The surface covered by the binder was a mostly helical face of a rubrerythrin diiron-binding domain-containing protein from Clostridia, where tyrosines and aliphatic side chains lay among charged residues.

Target sequence: MHIMWYFRAKEIVEFGRRVEKNGLAFYRTVAEKTADAGVKEIFNYLAAEEEEHERIFAAMLPGLEDYNPPESYPGEYQDYVRVLVDEHVFSSDTDPVALAAKVNNALEALNLAIGFEKDSILFFYELRGLVPERERATVDKLIHEEQKHIRKLAQFKKELA

Starting sequence of the 89-residue minibinder: DFDFDDFDRDRDDLLDGDGSSRDDRELFREAKRRYDRVHRWLIRNKNDPDIDIDEFLKALRILPRLGLQLDALAFRIERNAADDDRRRR

Computed backbone of the complex, before any changes:
């Protein structure tokens, strides 16, 4: 019996690209609209980082055309990955510009950004197991960068209090 | 509620395979259960805007360690299966 793997590596990386594009659009839109100089500076920085991350994911795609992750995980793992994808703040039907337009103040902007970074880093940890071994160091670098993003956002949030 | 120091201590026990008679498949299942527990905690807490970010990142530090344990055990299981197959032939 053939068991269909729910996610192929290419599909997961394409999701990562879409998330980075949505994050870029969100950060850029908030940075353009905010009166808070600190939020503007941080969000312009994060927008540039997300643009680079999108290019990194795009570079992975040619090597993934025929790659399927090992089917070593139980069905609970597939449900788990599905939750990470479905609950990502920039999942399928989220409009990042519309989300940015609903932001009313610096604290709301920072909370959404932290949520995005948390969603992305959780997703990247699972992505690490779904890409070929040669791409794991690249995914580890992305994880490290996202941790720096979260710490920067959290520190700025503390300074607003 | 969640004791991340307990997971750090248990990681060393899971990777200590020298002299151990424990089945690598049992070790893999244990590491997988721990990985899934940490990951589920993270999912439950990612939407809490007031969670301590340092605590959240501490949990994230544990995931790659458990992932490395899973990778090492999977490799040993695959290698041992190949060796057993060769001995039967």
């Amino acid at each position: 019996m053939h068991i269909m793997w729910y996610f192929r590596a290419k599909e997961i990386v394409e999701f990562g690209r879409r998330v980075e594009k949505n994050g870029l659009a969100f950060y850029r839109t908030v940075a353009e609209k905010t009166a808070d100089a600190g939020v503007k500076e941080i969000f312009n920085y994060l927008a540039a980082e997300e643009e680079e991350h999108e290019r990194i994911f795009a570079a992975m795609l040619p090597g993934l055309e025929d790659y399927n992750p090992p089917e070593s995980y139980p069905g609970e793992y597939q449900d788990y990955v599905r939750v990470l994808v479905d609950e990502h703040v920039f999942s399928s039907d989220t409009d990042p510009v519309a989300l940015a337009a609903k932001v009313n103040n610096a604290l709301e902007a920072l909370n959404l950004a932290i949520g995005f970074e948390k969603d992305s880093i959780l997703f990247f940890y699972e992505l690490r197991g779904l890409v070929p071994e040669r791409e794991r160091a690249t995914v580890d670098k992305l994880i490290h960068e996202e941790q720096k993003h979260i710490r920067k956002l959290a520190q700025f949030k503390k300074e607003l209090a | 509620d969640f004791d991340f120091d307990d997971f750090d201590r248990d990681r060393d026990d899971l990777l200590d395979g020298d002299g151990s008679s424990r089945d690598d498949r049992e070790l893999f299942r244990e590491a997988k259960r721990r990985y899934d527990r940490v990951h589920r905690w993270l999912i439950r807490n990612k939407n809490d805007p007031d969670i301590d970010i340092d605590e959240f990142l501490k949990a994230l530090r544990i995931l790659p360690r458990l992932g490395l344990q899973l990778d090492a055990l999977a490799f040993r299981i695959e290698r041992n299966a190949a060796d057993d197959d060769r001995r039967r032939r």

All structures and outcomes described here were computed, and none was checked by experiment. Each variant was made from, and compared with, the best design so far, called the parent sequence. All mutations were in the binder.

## Variant 1

Lys32Ala/His39Phe/Leu60Val greatly improved predicted binding over the starting design, which had no reliable docking arrangement. Phe39, in the binder's second helix, settled against target Tyr80, Val83 and Leu84, a greasy patch plausibly better suited to phenylalanine than to polar histidine. Nearby Ala32 grazed target Tyr80, and Val60 in the third helix met target Tyr125. The three mutations, whose contributions could not be separated, were carried forward.

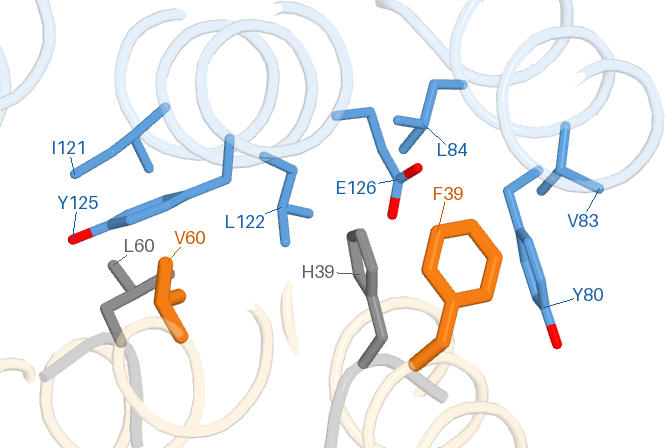
His39Phe and Leu60Val near target Tyr80, Val83, Leu84 and Tyr125, with old side chains gray, new ones orange and target residues blue. In every panel, a dashed line is a polar contact in that particular model; the text goes by what most predictions agree on, which may be fewer bonds.

## Variant 2

Next to the parent sequence, Phe39Asn/Phe56Tyr/Pro64Phe was predicted to bind far worse. The model no longer placed the binder with confidence. Asparagine removed the ring from the target's Leu84 patch, tyrosine added a hydroxyl where Phe56 had met target Lys118 and Leu122, and a bulky ring replaced the proline against target Tyr125. Any of these could have unsettled the fit.

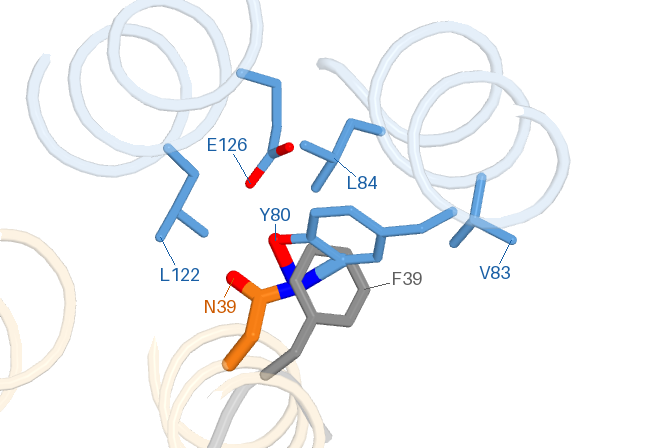
Phe39Asn with target Tyr80, Val83 and Leu84.

## Variant 3

The complex with Phe28Met/Ile51Lys/Phe56Met was modelled as much less tight than the parent's. Again, no dependable arrangement emerged. Flexible methionines replaced rings that had rested on target Ser72 and Tyr73 (position 28) and on Lys118 and Leu122 (position 56). Loop residue 51 also became positive beside target Lys118, so both poorer packing and repulsion were possible causes.

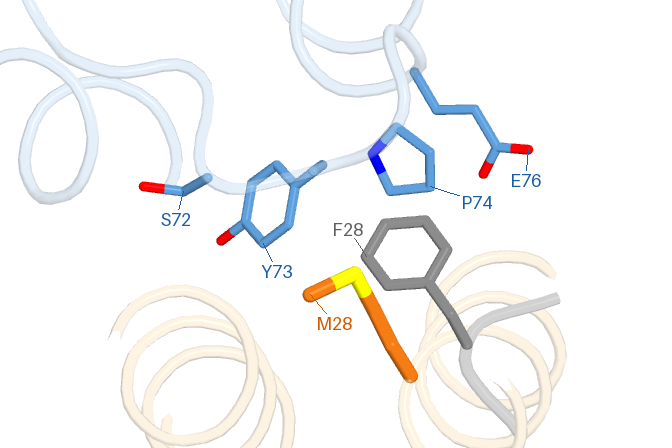
Phe28Met with target Ser72, Tyr73, Pro74 and Glu76.

## Variant 4

Asp50Ala/Gly67Ala improved predicted binding. Neither alanine made a lasting contact, and loop residue Asp50 had only brushed target Lys157. Binder Asp36 gained packing on target Tyr80, while binder Lys46 lost its hold on target Glu87 and Asp119. The contacts did not explain the gain, although alanine at 67 may have steadied the third helix. Both mutations were kept.

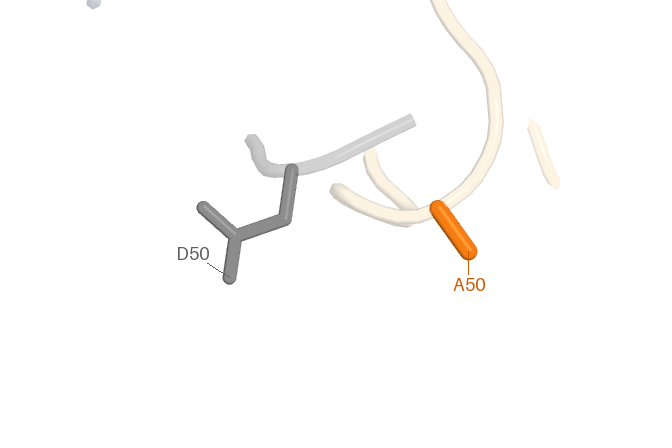
Asp50Ala, with the old binder overlaid on the new pose and no target residue near enough to draw.

## Variant 5

Phe28Glu/Asp36Val/Phe39Trp was expected to bind much more weakly than the parent. Glu28 lost the contact with target Ser72, and Val36 packed on target Glu76 and Tyr80 but gave up the aspartate's hydrogen bond to Tyr80. Trp39 reached target Leu122 and hydrogen-bonded to Glu126, yet left Val83, while binder Val60 came off target Leu122. The larger ring may have displaced useful packing.

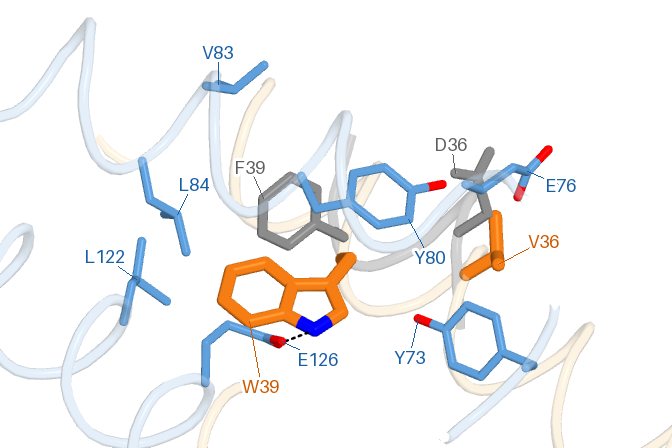
Phe39Trp and Asp36Val with target Glu76, Tyr80, Leu84, Leu122 and Glu126.

## Variant 6

For Phe28Tyr/Tyr35Phe/Asp36His, the modelled complex was less tight than the parent's. Tyr28 only skimmed target Ser72. Phe35, in the second helix, lacked the hydroxyl for a hydrogen bond to target Glu126 and moved from target Tyr80 to Tyr125. His36 packed on target Tyr73 and Tyr80 without the former hydrogen bond. Polar links had been traded for ring contacts, but no single mutation could be blamed.

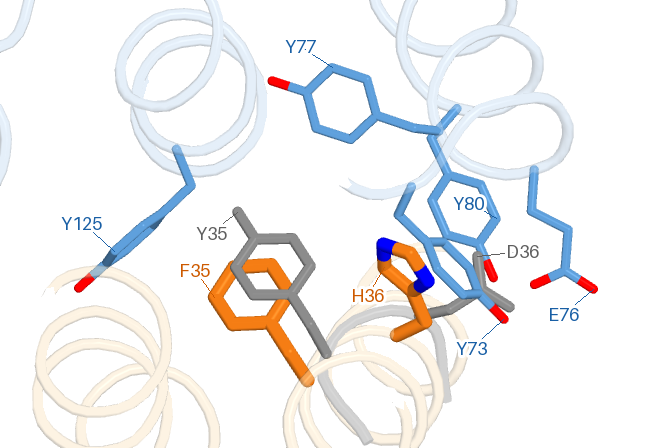
Asp36His and Tyr35Phe near target Tyr73, Tyr80 and Tyr125, with the old binder overlaid on the new pose.

## Variant 7

Phe39Val/Ile53Leu sharply weakened predicted binding. Phe39 had spanned target Tyr80, Val83, Leu84 and Glu126, whereas valine reached only Tyr80. The binder shifted, and its Tyr35 lost target Tyr80 and Glu126. Leu53, in the third helix, retained target Ile150 and added Ala154, so the underfilled site at 39 seemed the likelier cause.

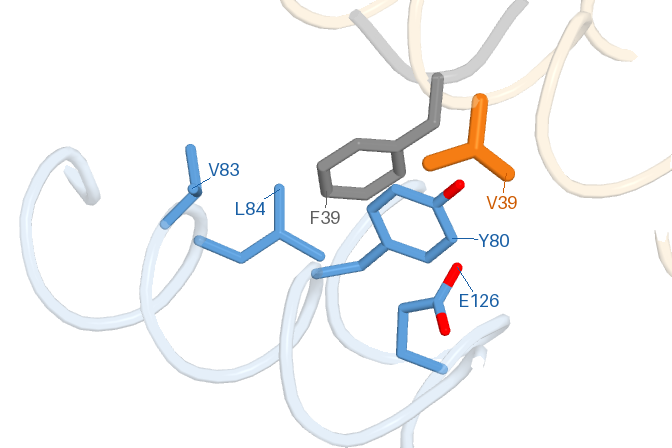
Phe39Val with target Tyr80, Val83, Leu84 and Glu126.

## Variant 8

Compared with the parent, Phe28His/Phe56Tyr was computed to bind worse. His28 left target Ser72 and only grazed Tyr73. Tyr56 kept target Lys118 but lost Leu122. Both rings had become more polar, and a hydroxyl near the target's leucine may have been unwelcome, though neither mutation was tested alone.

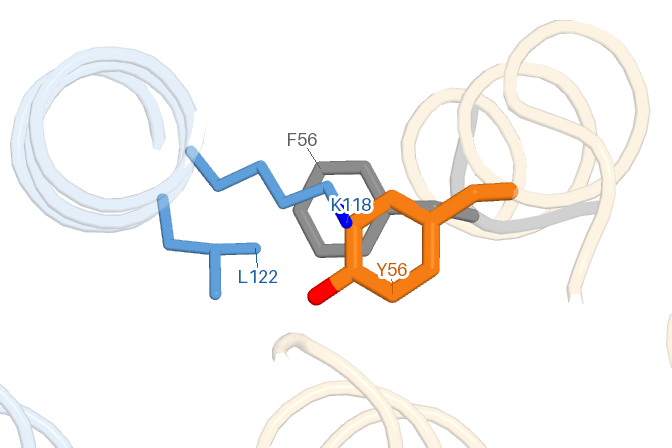
Phe56Tyr with target Lys118 and Leu122.

## Variant 9

The Phe28Thr/Ala74Lys complex was predicted to be about as tight as the parent's. Thr28 made no stable contact, and third-helix Lys74 touched target Ser72 as lightly as alanine had. The ring at 28 thus appeared dispensable in this arrangement, which cautioned against blaming earlier losses on its removal. The parent was retained.

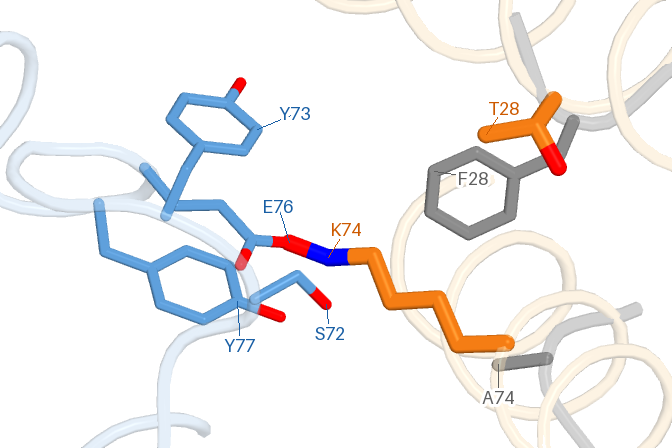
Ala74Lys and Phe28Thr with target Ser72, Tyr73, Glu76 and Tyr77.

## Variant 10

Tyr35Phe/Pro64Gly strengthened predicted binding. Phe35 again exchanged target Tyr80 and Glu126 for Tyr125. Pro64 had packed on that tyrosine, whereas Gly64 hydrogen-bonded to it through the backbone. The binder shifted, bringing its Phe39 onto target Leu122 and its Arg40 into a hydrogen bond with target Tyr80. Removing proline frees a backbone amide and may have allowed a closer approach. Tyr35Phe had also occurred in the weaker variant 6, so its value remained uncertain. Both mutations entered the parent sequence.

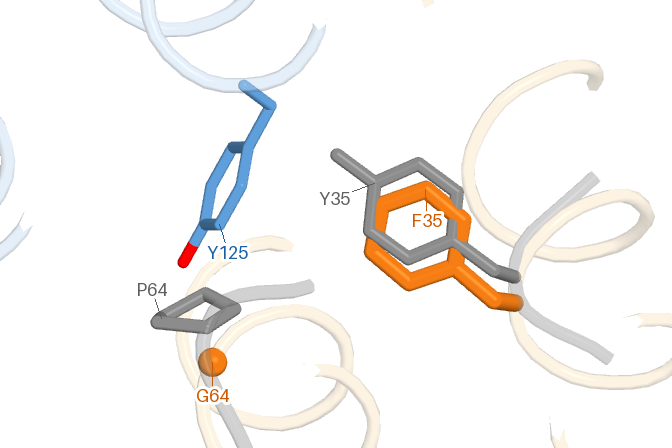
Tyr35Phe and Pro64Gly beside target Tyr125, with the old binder overlaid on the new pose.

## Variant 11

Phe28Pro/Ile53Lys was modelled as a far poorer binder than the parent. Pro28 lost the contact with target Tyr73 and may have distorted the second helix. Lys53 barely reached target Ile150 and Ala154, on which isoleucine had packed, and brought positive charge toward a region containing target Lys118 and Lys157.

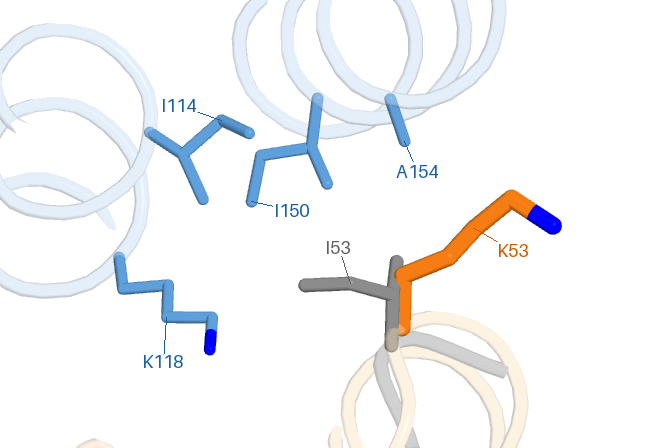
Ile53Lys with target Ile114, Lys118, Ile150 and Ala154.

## Variant 12

With Asp36Leu/Phe56Trp/Arg76Lys, the computed complex was tighter than the parent's. Asp36 had hydrogen-bonded to target Tyr80 but lay near the like charge of target Glu76. Leucine removed that conflict and packed on target Val83 and Leu84. Trp56 covered target Leu122 as well as Lys118, while third-helix position 76 stayed out of contact. As the binder repositioned, its Phe39 left target Tyr80, its Phe28 met target Glu76, and its Arg25 formed a salt bridge with that glutamate. Better matching of both charge and nonpolar surface probably helped. All three mutations were carried forward.

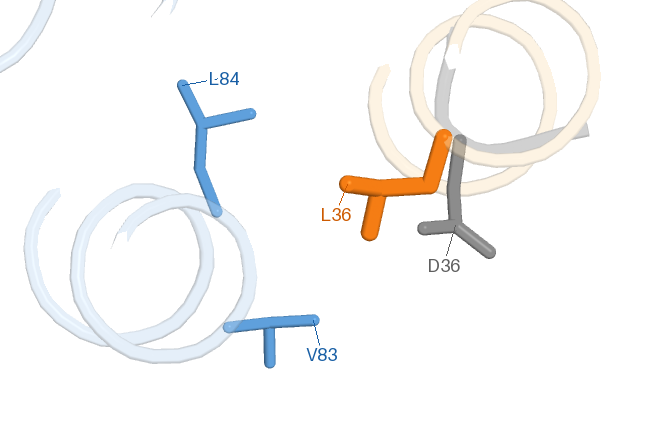
Asp36Leu against target Val83 and Leu84, with the old binder overlaid on the new pose.

## Variant 13

Leu63Gly/Leu70Tyr greatly reduced predicted affinity. These third-helix leucines had packed on target Tyr125 and Tyr80, respectively. Gly63 hardly touched Tyr125, and Tyr70 lay on target Tyr73 instead of Tyr80. The binder moved, and its Arg25 and Phe28 lost target Glu76. Removing one side chain and enlarging the other apparently spoiled the fit against the target's tyrosines.

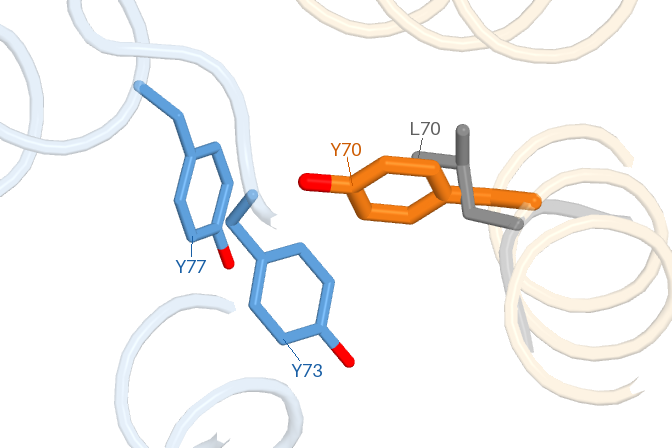
Leu70Tyr near target Tyr73 and Tyr77, with the old binder overlaid on the new pose.

## Variant 14

Relative to the parent, Val60Tyr/Ile77Val was expected to bind far worse. Val60 had fitted against target Ile121 and Gln147, with a backbone hydrogen bond to Tyr125. Tyr60 added packing on target Tyr125 and Ile143 and bonded instead to the Ile121 backbone. However, the shorter Val77 in the same helix lost target Pro74, and the binder shifted off target Glu76. The large ring may have acted as a wedge, gaining local contacts at the expense of distant ones.

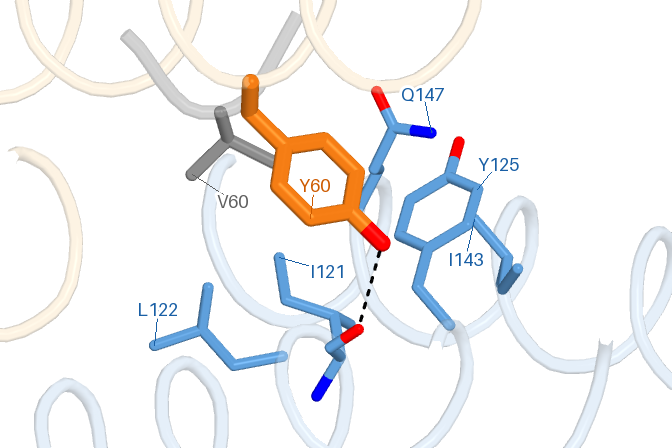
Val60Tyr among target Ile121, Tyr125, Ile143 and Gln147.

## Variant 15

The modelled Arg29Ala/Ile53Asp complex held about as tightly as the parent's. Second-helix Arg29 gave up its salt bridge to target Glu76. Asp53 replaced packing on target Ala154 with salt bridges to Lys118 and Lys157, and binder Asp54 paired with target Lys158. Gains and losses may have cancelled, and this basic patch seemed more hospitable to aspartate than to the lysine of variant 11. Neither mutation was kept.

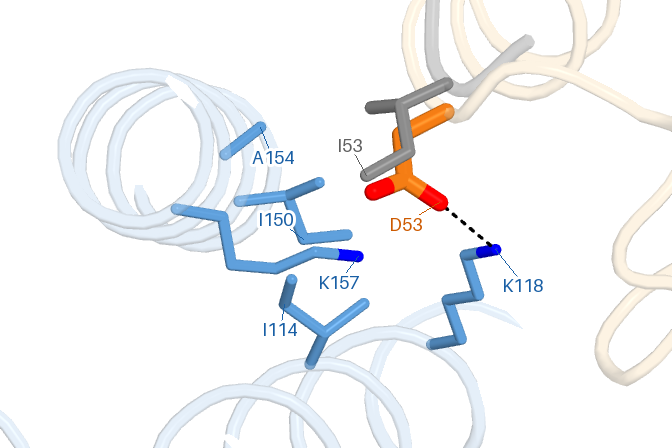
Ile53Asp with target Lys118, Ala154 and Lys157.

## Variant 16

Trp56Phe/Ala74Leu left predicted binding essentially unchanged. Phe56 retained target Lys118 but lost Leu122, while Leu74 extended alanine's contact with target Pro74 to Tyr73 and Tyr77. The added packing may have offset the smaller ring, or neither change may have mattered much. The parent stood.

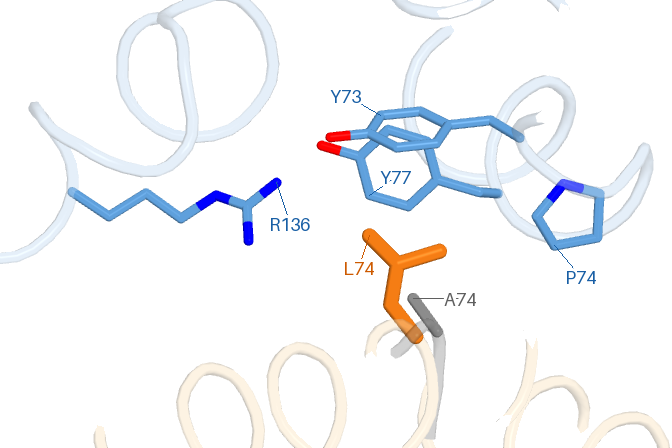
Ala74Leu with target Tyr73, Pro74 and Tyr77.

## Variant 17

Against the parent, Asp54Tyr/Asp71Tyr was predicted to bind much worse. Both positions lay in the third helix. Asp54 had made no steady contact, and Tyr54 only brushed target Arg151, Ala154 and Gln155. Asp71 had formed salt bridges with target Arg128 and Arg136; tyrosine still packed on Arg136 and hydrogen-bonded to target Tyr73, but could not supply the charge. The binder shifted and lost target Glu76. The missing salt bridges were the most evident explanation.

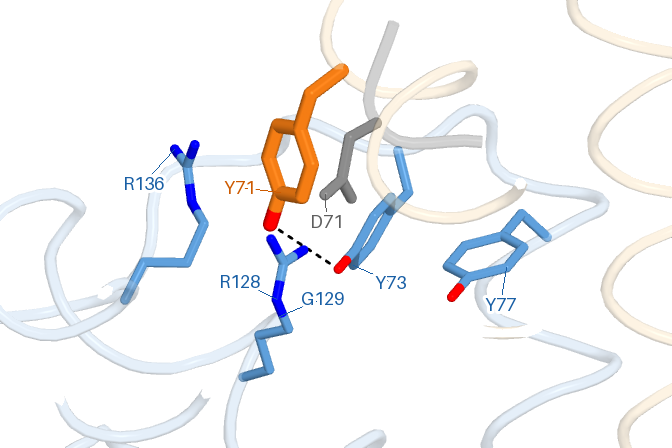
Asp71Tyr with target Tyr73, Arg128 and Arg136.

## What the predictions favored

The best design overall was variant 12, which combined the mutations of variants 1, 4, 10 and 12. It had a confidently modelled interface and was predicted to bind far better than the starting design.

Final sequence: DFDFDDFDRDRDDLLDGDGSSRDDRELFREAARRFLRVFRWLIRNKNDPAIDIDEWLKAVRILGRLALQLDALAFKIERNAADDDRRRR

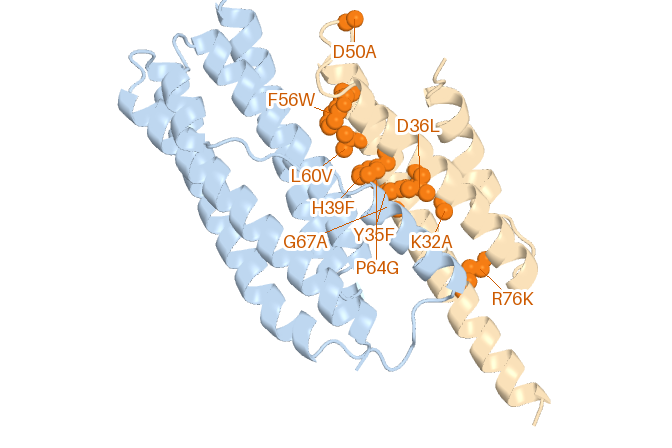
The final complex, with the target pale blue, the binder pale orange and side chains that differ from the start as orange spheres.

The predictions favored a nonpolar center presented by the binder's second and third helices. Phe35, Leu36 and Phe39 gathered around target Leu84, with Phe39 and an aromatic residue at 56 covering the Leu122 region. Leu63 and Leu70 rested on target Tyr125 and Tyr80, and compact Val60 and Gly64 brought the backbone within hydrogen-bonding reach of Tyr125.

Around this center, the models favored complementary charges: binder Arg25 and Arg29 at target Glu76, Arg40 at Glu87, Lys46 at Asp119, and Asp71 between Arg128 and Arg136. Binder positions 29, 53 and 74 tolerated some change.

Because mutations always came in groups, the warnings remained inferences. The predictions disfavored variants with a smaller, polar or oversized replacement for Phe39, tyrosine or methionine at 56, bulky rings at 60, 64 or 70, glycine at 63, proline at 28, lysine at 53, or loss of the negative charge at 71.